# Design review: an antibody Fv against a Lactobacillaceae cysteine desulfurase

A phenylalanine on a helix otherwise rich in charged and polar side chains is the most distinctive residue of this site. The target is a cysteine desulfurase from Lactobacillaceae, possibly just one domain of it. All structures and binding effects described here are computed, and none is measured.

Target sequence: MAFAKENRLLGDNITYKINPSVKKFTLRDLGFNDTNAENFLYERSLDVNNPYGNGIRIKITFKNDLTGFKMSIVTGNGMQKVNIFKDEKHKSDVDQVRFILNNLIEREVIIEA

Starting Fv: VH: EVQLQESGPSLVKPSQTLSLTCSVTGDSNIYQIRSWIRKFPGNKLEYMGYIFPKGTIYYHPSLKSRISITRDTSKNQYYLQLNSVTTEDTATYYCASRIIIVWGAGTTVTVSS VL: DIVLTQSPATLSVTPGDSVSLSCRASQSVGGDLHWYQQKSHESPRLLIKYASIRDSGIPSRFSGSGSGTDFTLSINSVETEDFGMYFCQQSQGPNVTFGGGTKLEIK

Structure prediction before any mutation:
Amino acid sequence: MAFAKENRLLGDNITYKINPSVKKFTLRDLGFNDTNAENFLYERSLDVNNPYGNGIRIKITFKNDLTGFKMSIVTGNGMQKVNIFKDEKHKSDVDQVRFILNNLIEREVIIEA
Amino acid sequence: EVQLQESGPSLVKPSQTLSLTCSVTGDSNIYQIRSWIRKFPGNKLEYMGYIFPKGTIYYHPSLKSRISITRDTSKNQYYLQLNSVTTEDTATYYCASRIIIVWGAGTTVTVSS
Amino acid sequence: DIVLTQSPATLSVTPGDSVSLSCRASQSVGGDLHWYQQKSHESPRLLIKYASIRDSGIPSRFSGSGSGTDFTLSINSVETEDFGMYFCQQSQGPNVTFGGGTKLEIK
Repeated sequence: MAFAKENRLLGDNITYKINPSVKKFTLRDLGFNDTNAENFLYERSLDVNNPYGNGIRIKITFKNDLTGFKMSIVTGNGMQKVNIFKDEKHKSDVDQVRFILNNLIEREVIIEA
Repeated sequence: EVQLQESGPSLVKPSQTLSLTCSVTGDSNIYQIRSWIRKFPGNKLEYMGYIFPKGTIYYHPSLKSRISITRDTSKNQYYLQLNSVTTEDTATYYCASRIIIVWGAGTTVTVSS
Repeated sequence: DIVLTQSPATLSVTPGDSVSLSCRASQSVGGDLHWYQQKSHESPRLLIKYASIRDSGIPSRFSGSGSGTDFTLSINSVETEDFGMYFCQQSQGPNVTFGGGTKLEIK
């Protein structure tokens, strides 16, 4: 997946944009880690109550110069994208994703398009 | 300055439905979440649930079978309904906004026969 | 749910003392930890957001530190108006949780 100014998760109906006011300090404060390419990576399990369960994770990466980002929901090993929006068994994962993304909106990292 | 004011009964009988209204003034920001929080005797706080700006709702799992959060955006009001209350639902109820909480005035509800 | 454990439960001090209040999370919350003060018969008031950022209008005697699982609220030279309850809150979601509180009371 390529860096872009707008992103939508697989199966989602909400598009998100990078907020022009985003700051590197804010990303670090939110728990994004610097990568070898000096990008900013946030990765966490969506199942806070069962970290060893299905292993579904959200990954969010900002380009070092903050001109683009990418995001995906993947299996625990990171090899396959997961559509959490297509059935009810992922309801708690969807709740977690919405909370994470709305926290980024409140911190002025992204905006809802 | 945003202000949140709760209204509703101060006394509810067991097995009845608790209904509260939150009136929001001084706030034109449509991108903030709205939530209900309660404080039990003994100072335990519980985040009951929230409604996102686009209408998606999250309920605390322990309450999901008996809680309803709704809103009327034209009146800038949102509502809590808690069914089948017991004395254990006696608490001070706050409406709130944002993930970093801006608290309403609070209203104490006693559940007693 | 992420459990937040506050200690001590009660802290008895004389005005002018400096104190530290602890909040420990059962798993990392990064910097998504916030502190509130609640005085008798009042609504909670935000003191510190994102572990260390003082909210507007909060006196400089309040400060916050920590990240991950171990967080501290410090009050330099407690004033009589500071007595009350202090709560921490995590915002990792979707289940936002609070600590059990620390009561700051006059000795």

Binder residues carry a VH or VL label, and unlabelled residues are the target's. Numbering is sequential along each chain. The starting Fv has no reliable predicted pose and is the best design so far until a candidate beats it.

## 1. VH Y58S + VL S91L

This candidate trades a CDR-H2 ring for a small hydroxyl and a CDR-L3 serine for a branched hydrocarbon. Neither original residue has known contacts. Once both changes are made, the predicted interaction is undermined. The pose stays uncertain, so contacts cannot say why.

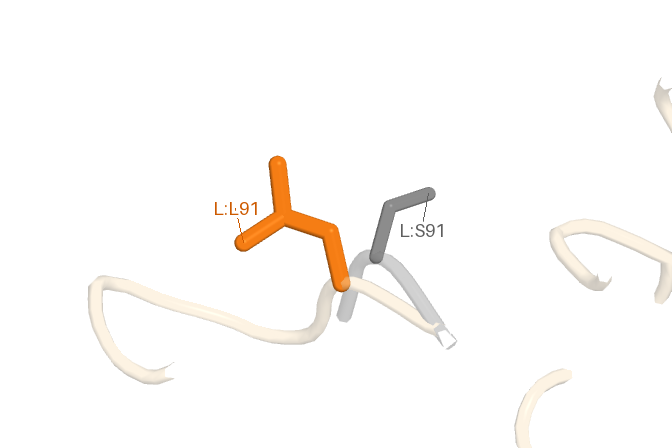
VL S91L, with the old binder laid onto the new pose and no target residue near enough to draw; close-ups show old side chains in gray, new ones in orange and target residues in blue. Here and below, any dashes link polar atoms that lie close in one sampled model; the text follows the consensus of the predictions, so the two can differ.

## 2. VH I57T + VL G93Y

VH Ile57 in CDR-H2 becomes smaller and polar, while VL Gly93 in CDR-L3 gains a ring. Neither has an established partner. The binder bearing this pair is predicted to stick less well than the best design so far. No dependable pose emerges, and the two effects cannot be separated.

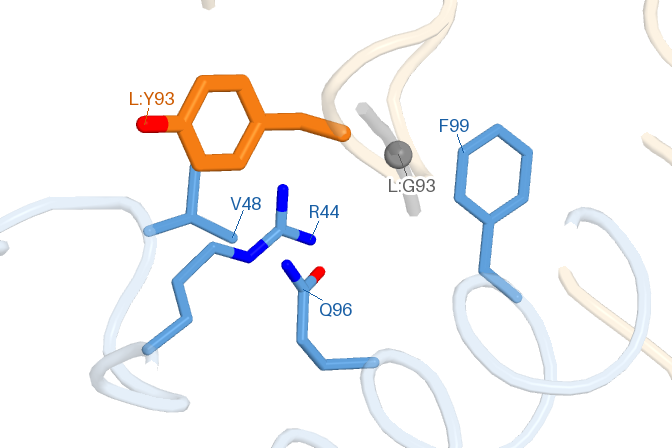
VL G93Y with target Arg44, Val48, Gln96 and Phe99.

## 3. VH I99L + VL G93S

These changes shift the branch point of VH Ile99 in CDR-H3 and add a hydroxyl side chain at VL Gly93, both without known contacts. Predicted binding suffers. Placement remains unresolved, leaving the cause open.

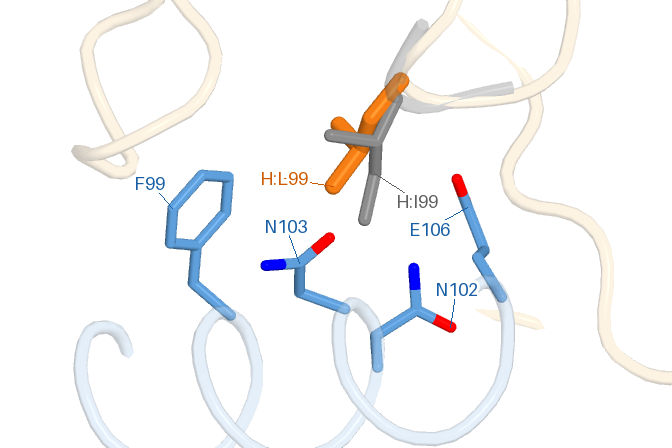
VH I99L with target Phe99, Asn102, Asn103 and Glu106.

## 4. VH I100H + VL Q92W

Rings replace VH Ile100 in CDR-H3 and VL Gln92 in CDR-L3, whose partners are undetermined. Relative to the best design so far, computed binding deteriorates. With no reliable pose, neither ring can be singled out.

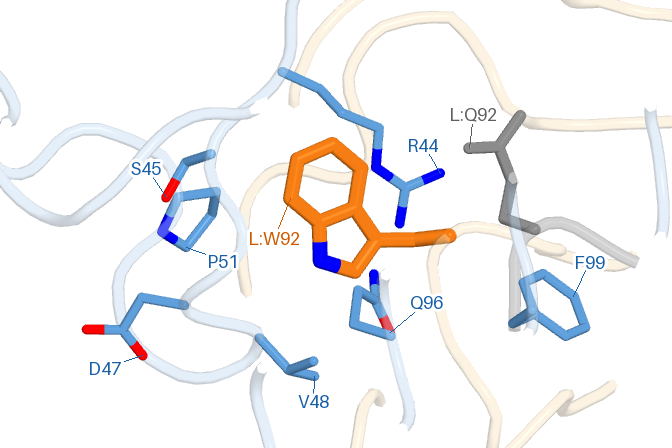
VL Q92W with target residues including Arg44, Val48, Gln96 and Phe99.

## 5. VL D32F

VL Asp32 in CDR-L1, with no assigned contact, gives up its charge for a hydrophobic ring. When this change is applied, contact with the target should weaken. The model offers no trustworthy interface to explain it.

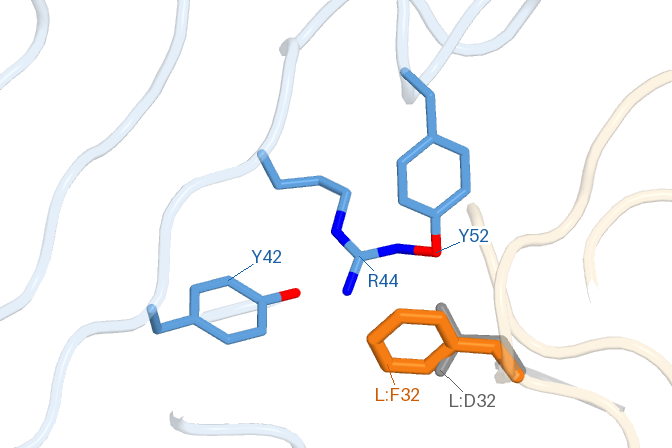
VL D32F with target Tyr42, Arg44 and Tyr52, the old binder laid onto the new pose.

## 6. VL Q92N

VL Gln92, still without a known partner, keeps its amide but loses a methylene. Once it is shortened, the modelled interaction is weaker. The pose is again uncertain, so shorter reach is only a possible cause.

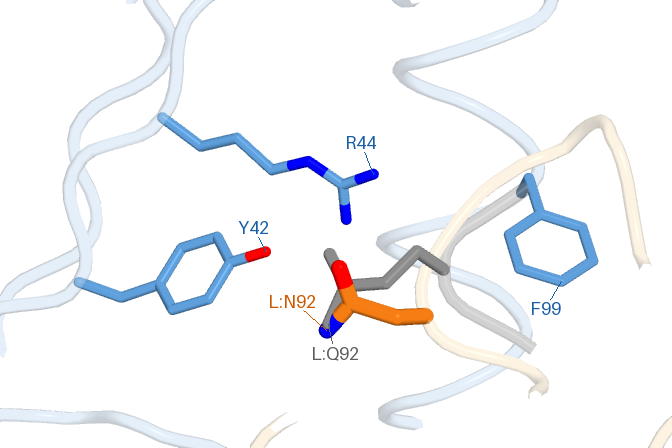
VL Q92N with target Tyr42, Arg44 and Phe99.

## 7. VH Y50F + VL N95D

VH Tyr50 in CDR-H2 loses its hydroxyl, and VL Asn95 in CDR-L3 gains a negative charge. Their original contacts are unknown. This binder is expected to hold the target less well than the best design so far. Both changes remove hydrogen-bond donors, but no settled pose links that to the result.

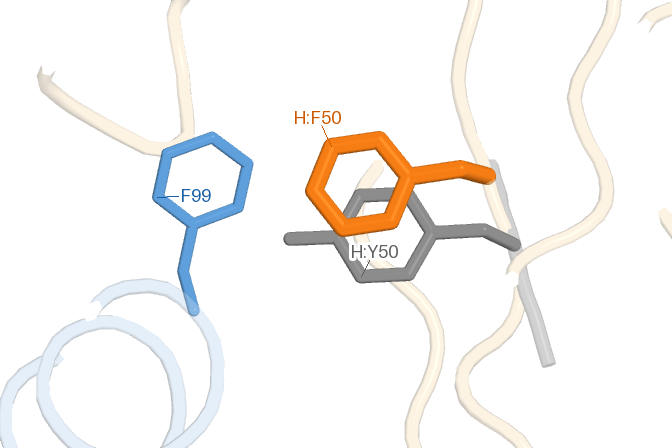
VH Y50F with target Phe99.

## 8. VH R98Y + VL G31L

Tyrosine replaces the positive VH Arg98 in CDR-H3, and leucine replaces the flexible VL Gly31 in CDR-L1, neither with defined contacts. Modelled binding suffers. Lost charge or added bulk could matter, but the placement is too uncertain to tell.

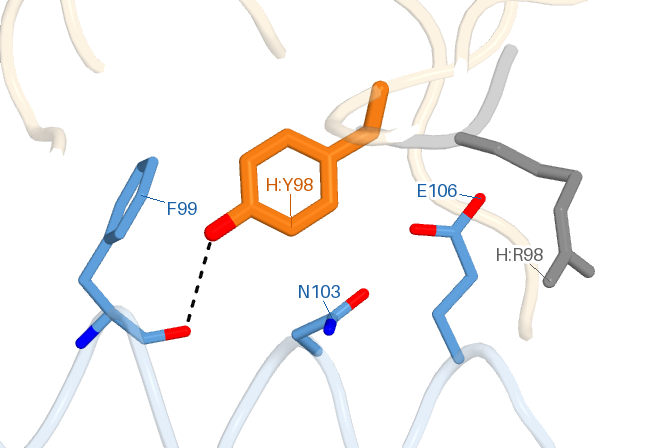
VH R98Y with target Phe99, Asn103 and Glu106, the old binder laid onto the new pose.

## 9. VL S91E

VL Ser91, with no established contact, becomes longer and acidic. Against the best design so far, predicted binding deteriorates. Carboxylates are costly to bury, though no reliable pose shows that happening here.

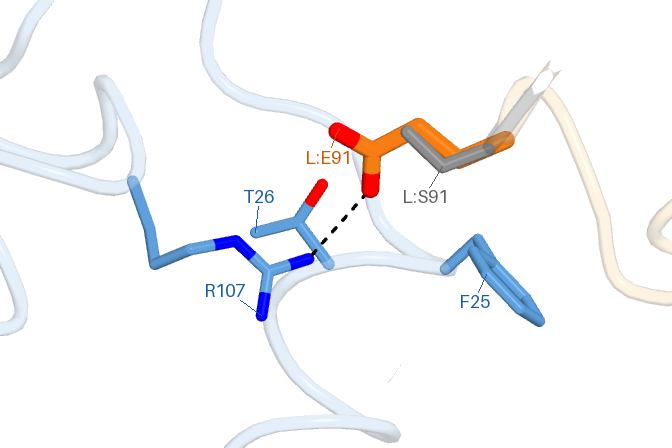
VL S91E with target Phe25, Thr26 and Arg107, the old binder laid onto the new pose.

## 10. VH I99F

VH Ile99, its partners undetermined, stays hydrophobic but becomes larger and flat. With this change applied, contact should weaken. The pose remains unresolved and supplies no explanation.

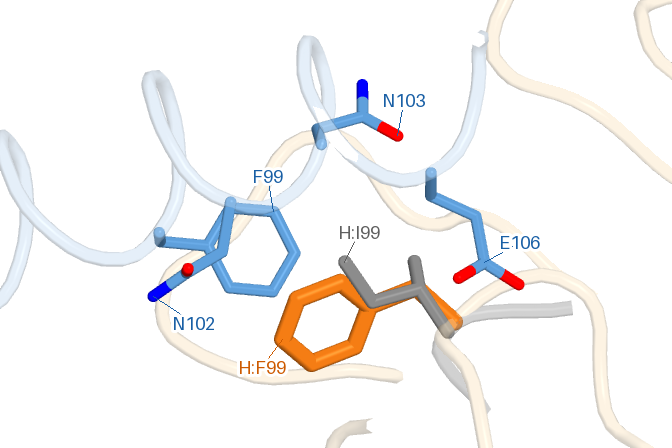
VH I99F with target Phe99, Asn102, Asn103 and Glu106.

## 11. VL P94H

VL Pro94 in CDR-L3, with no known contact, exchanges its backbone-locking ring for a polar imidazole. Once the change is made, the predicted interaction is undermined. No credible pose appears, so the reason is unknown.

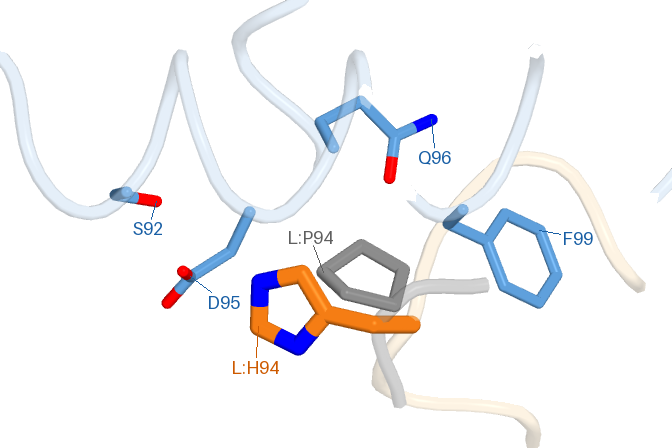
VL P94H with target Ser92, Asp95, Gln96 and Phe99.

## 12. VH I57T + VL Q92F

Threonine again replaces VH Ile57, now alongside phenylalanine at VL Gln92. Neither original has defined contacts. The binder bearing this pair is predicted to stick better than the best design so far, and both changes carry forward.

A reliable pose appears. VL Phe92 lies against Arg44, on a target strand, and its backbone hydrogen-bonds to Arg44 and Gln96. VH Thr57 makes no consistent contact. A ring suits arginine's flat guanidinium and aliphatic stem, which suggests a role for the phenylalanine, but no candidate isolates it. Tryptophan here, paired with VH I100H, fared worse, so a ring alone is no guarantee.

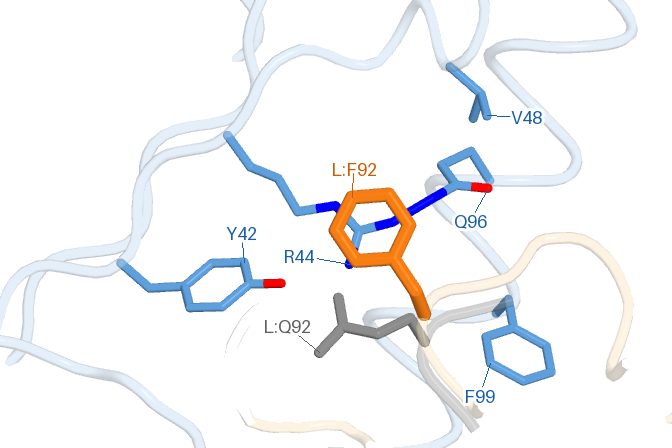
VL Q92F with target Tyr42, Arg44, Val48, Gln96 and Phe99.

## 13. VL G93Y

Tyrosine is now tried alone at VL Gly93, which grazes Val48, Gln96 and Phe99. Predicted binding suffers badly, and the reliable pose is lost. The space among those residues is probably too tight for a ring, consistent with candidate 2.

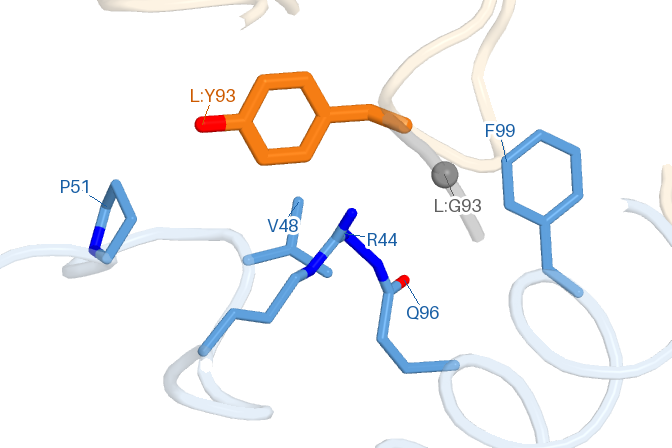
VL G93Y with target Arg44, Val48, Pro51, Gln96 and Phe99.

## 14. VL P94V

Valine replaces VL Pro94, which rests against Asp95 and Gln96 on the target helix. Relative to the best design so far, computed binding improves greatly, and the change is kept.

VL Val94 retains both contacts, reaches Phe99 and forms a backbone hydrogen bond to Gln96. Elsewhere, the VH Ile100 backbone gains a bond to Glu106. Replacing proline frees a backbone NH, and valine's compact hydrocarbon probably suits the Phe99 ring. Histidine also frees that NH but did not help the starting Fv, so side-chain fit or the intervening changes likely matter too.

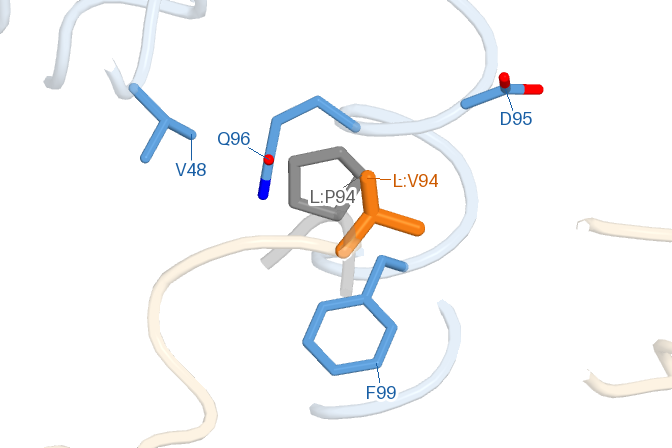
VL P94V with target Val48, Asp95, Gln96 and Phe99.

## 15. VL Y50Q

Glutamine replaces VL Tyr50 in CDR-L2, which nestles against Leu30 and Arg107 and hydrogen-bonds to Asn103. When this change is applied, contact should weaken sharply. The pose becomes unreliable. Glutamine can still hydrogen-bond, but probably cannot replace the broad ring spanning those residues.

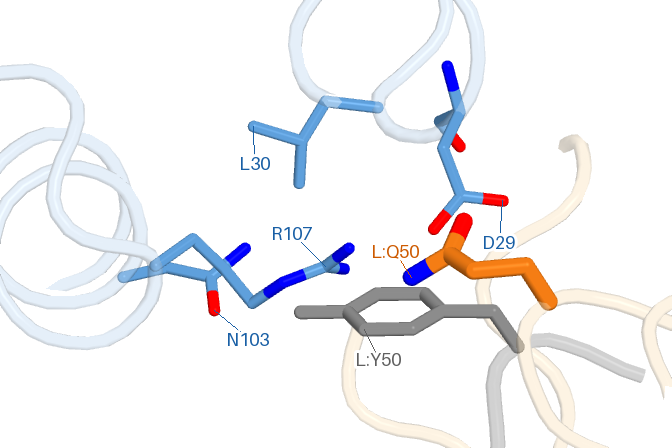
VL Y50Q with target Asp29, Leu30, Asn103 and Arg107.

## 16. VL G93A

A methyl group is added at VL Gly93, which only brushes Val48, Gln96 and Phe99. Once it is added, the predicted interaction is strengthened, and this becomes the best design so far.

VL Ala93 sits against Val48 in a target loop. The methyl plausibly fills a small nonpolar gap where tyrosine would crowd. Serine is also small, but it is polar and was tried only with VH I99L, before a pose had settled.

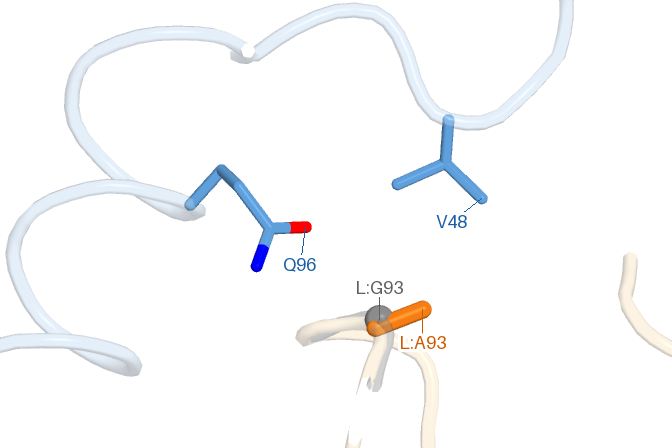
VL G93A with target Val48 and Gln96.

## 17. VL S91G

Glycine removes the side chain of VL Ser91, which leans on Phe99. This binder is predicted to stick less well than the best design so far.

VL Gly91 only skims Phe99, and VH Ile99 loses its packing against Asn102. Serine probably provides a close fit that helps seat both loops. Leucine, in a pair, and glutamate also fared worse on the starting Fv, so more bulk is no clear remedy.

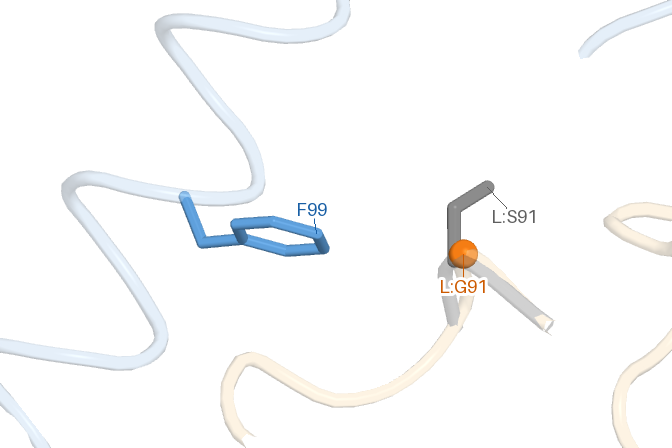
VL S91G with target Phe99.

## 18. VH I33R

A long, positive side chain replaces VH Ile33 in CDR-H1, which lightly touches Asn102. Predicted binding is essentially unaffected, and the change is not kept.

VH Arg33 hydrogen-bonds to Asn103 and engages Glu106 through packing, a salt bridge and a backbone hydrogen bond. VL Tyr50 gains a bond to Arg107. However, VH Arg98 loses its own salt bridge to Glu106, and VH Ile99 loses its packing against Asn102 and Asn103. The gains and losses appear to cancel, with one arginine taking over the other's partner.

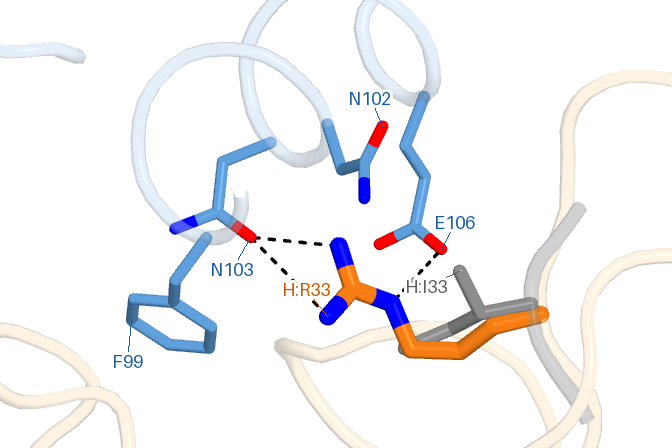
VH I33R with target Phe99, Asn102, Asn103 and Glu106, the old binder laid onto the new pose.

## The final design and what the target wants

Candidate 16 is the best overall, carrying VH I57T + VL Q92F + VL G93A + VL P94V. It is predicted to bind far better than the start, with a confidently modelled interface.

Final Fv: VH: EVQLQESGPSLVKPSQTLSLTCSVTGDSNIYQIRSWIRKFPGNKLEYMGYIFPKGTTYYHPSLKSRISITRDTSKNQYYLQLNSVTTEDTATYYCASRIIIVWGAGTTVTVSS VL: DIVLTQSPATLSVTPGDSVSLSCRASQSVGGDLHWYQQKSHESPRLLIKYASIRDSGIPSRFSGSGSGTDFTLSINSVETEDFGMYFCQQSFAVNVTFGGGTKLEIK

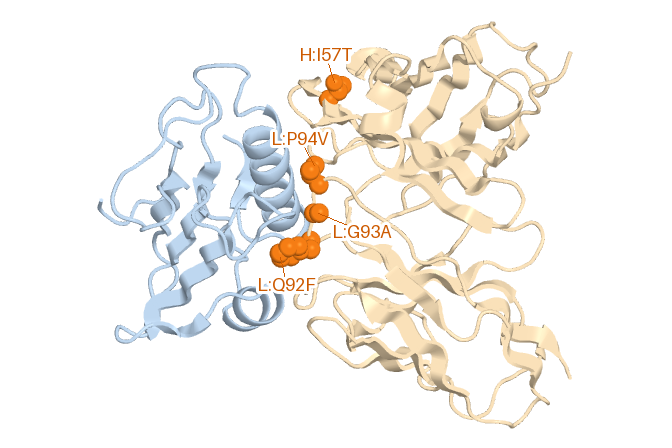
The final complex, with the target in pale blue, the binder in pale orange and side chains that differ from the start as orange spheres.

The predictions favor close, largely nonpolar packing around target Phe99, supplied by VH Tyr50, VH Ile99, VL Ser91, VL Val94 and VL Val96. In CDR-L3 they favor a small serine at VL 91, phenylalanine at VL 92 against Arg44, a methyl at VL 93 against Val48, and valine at VL 94 with its backbone bonded to Gln96. VL 50 needs its tyrosine beside Leu30, Asn103 and Arg107.

Glu106 takes a salt bridge from VH Arg98 and backbone bonds from VH Ile99 and VH Ile100. Around the edges, VH Lys54 pairs with Glu112, VH Phe52 covers Arg98 and Asn102, VH Tyr58 meets Asp95, VL Ile53 meets Asp29, and VL Ile2 and VL Gln27 contact Val48. These edge contacts are modelled but not individually tested.

The predictions argue against a bulky ring at VL 93, glycine at VL 91 and glutamine in place of the VL 50 ring. A second arginine at Glu106 offers no expected gain when it displaces contacts already there.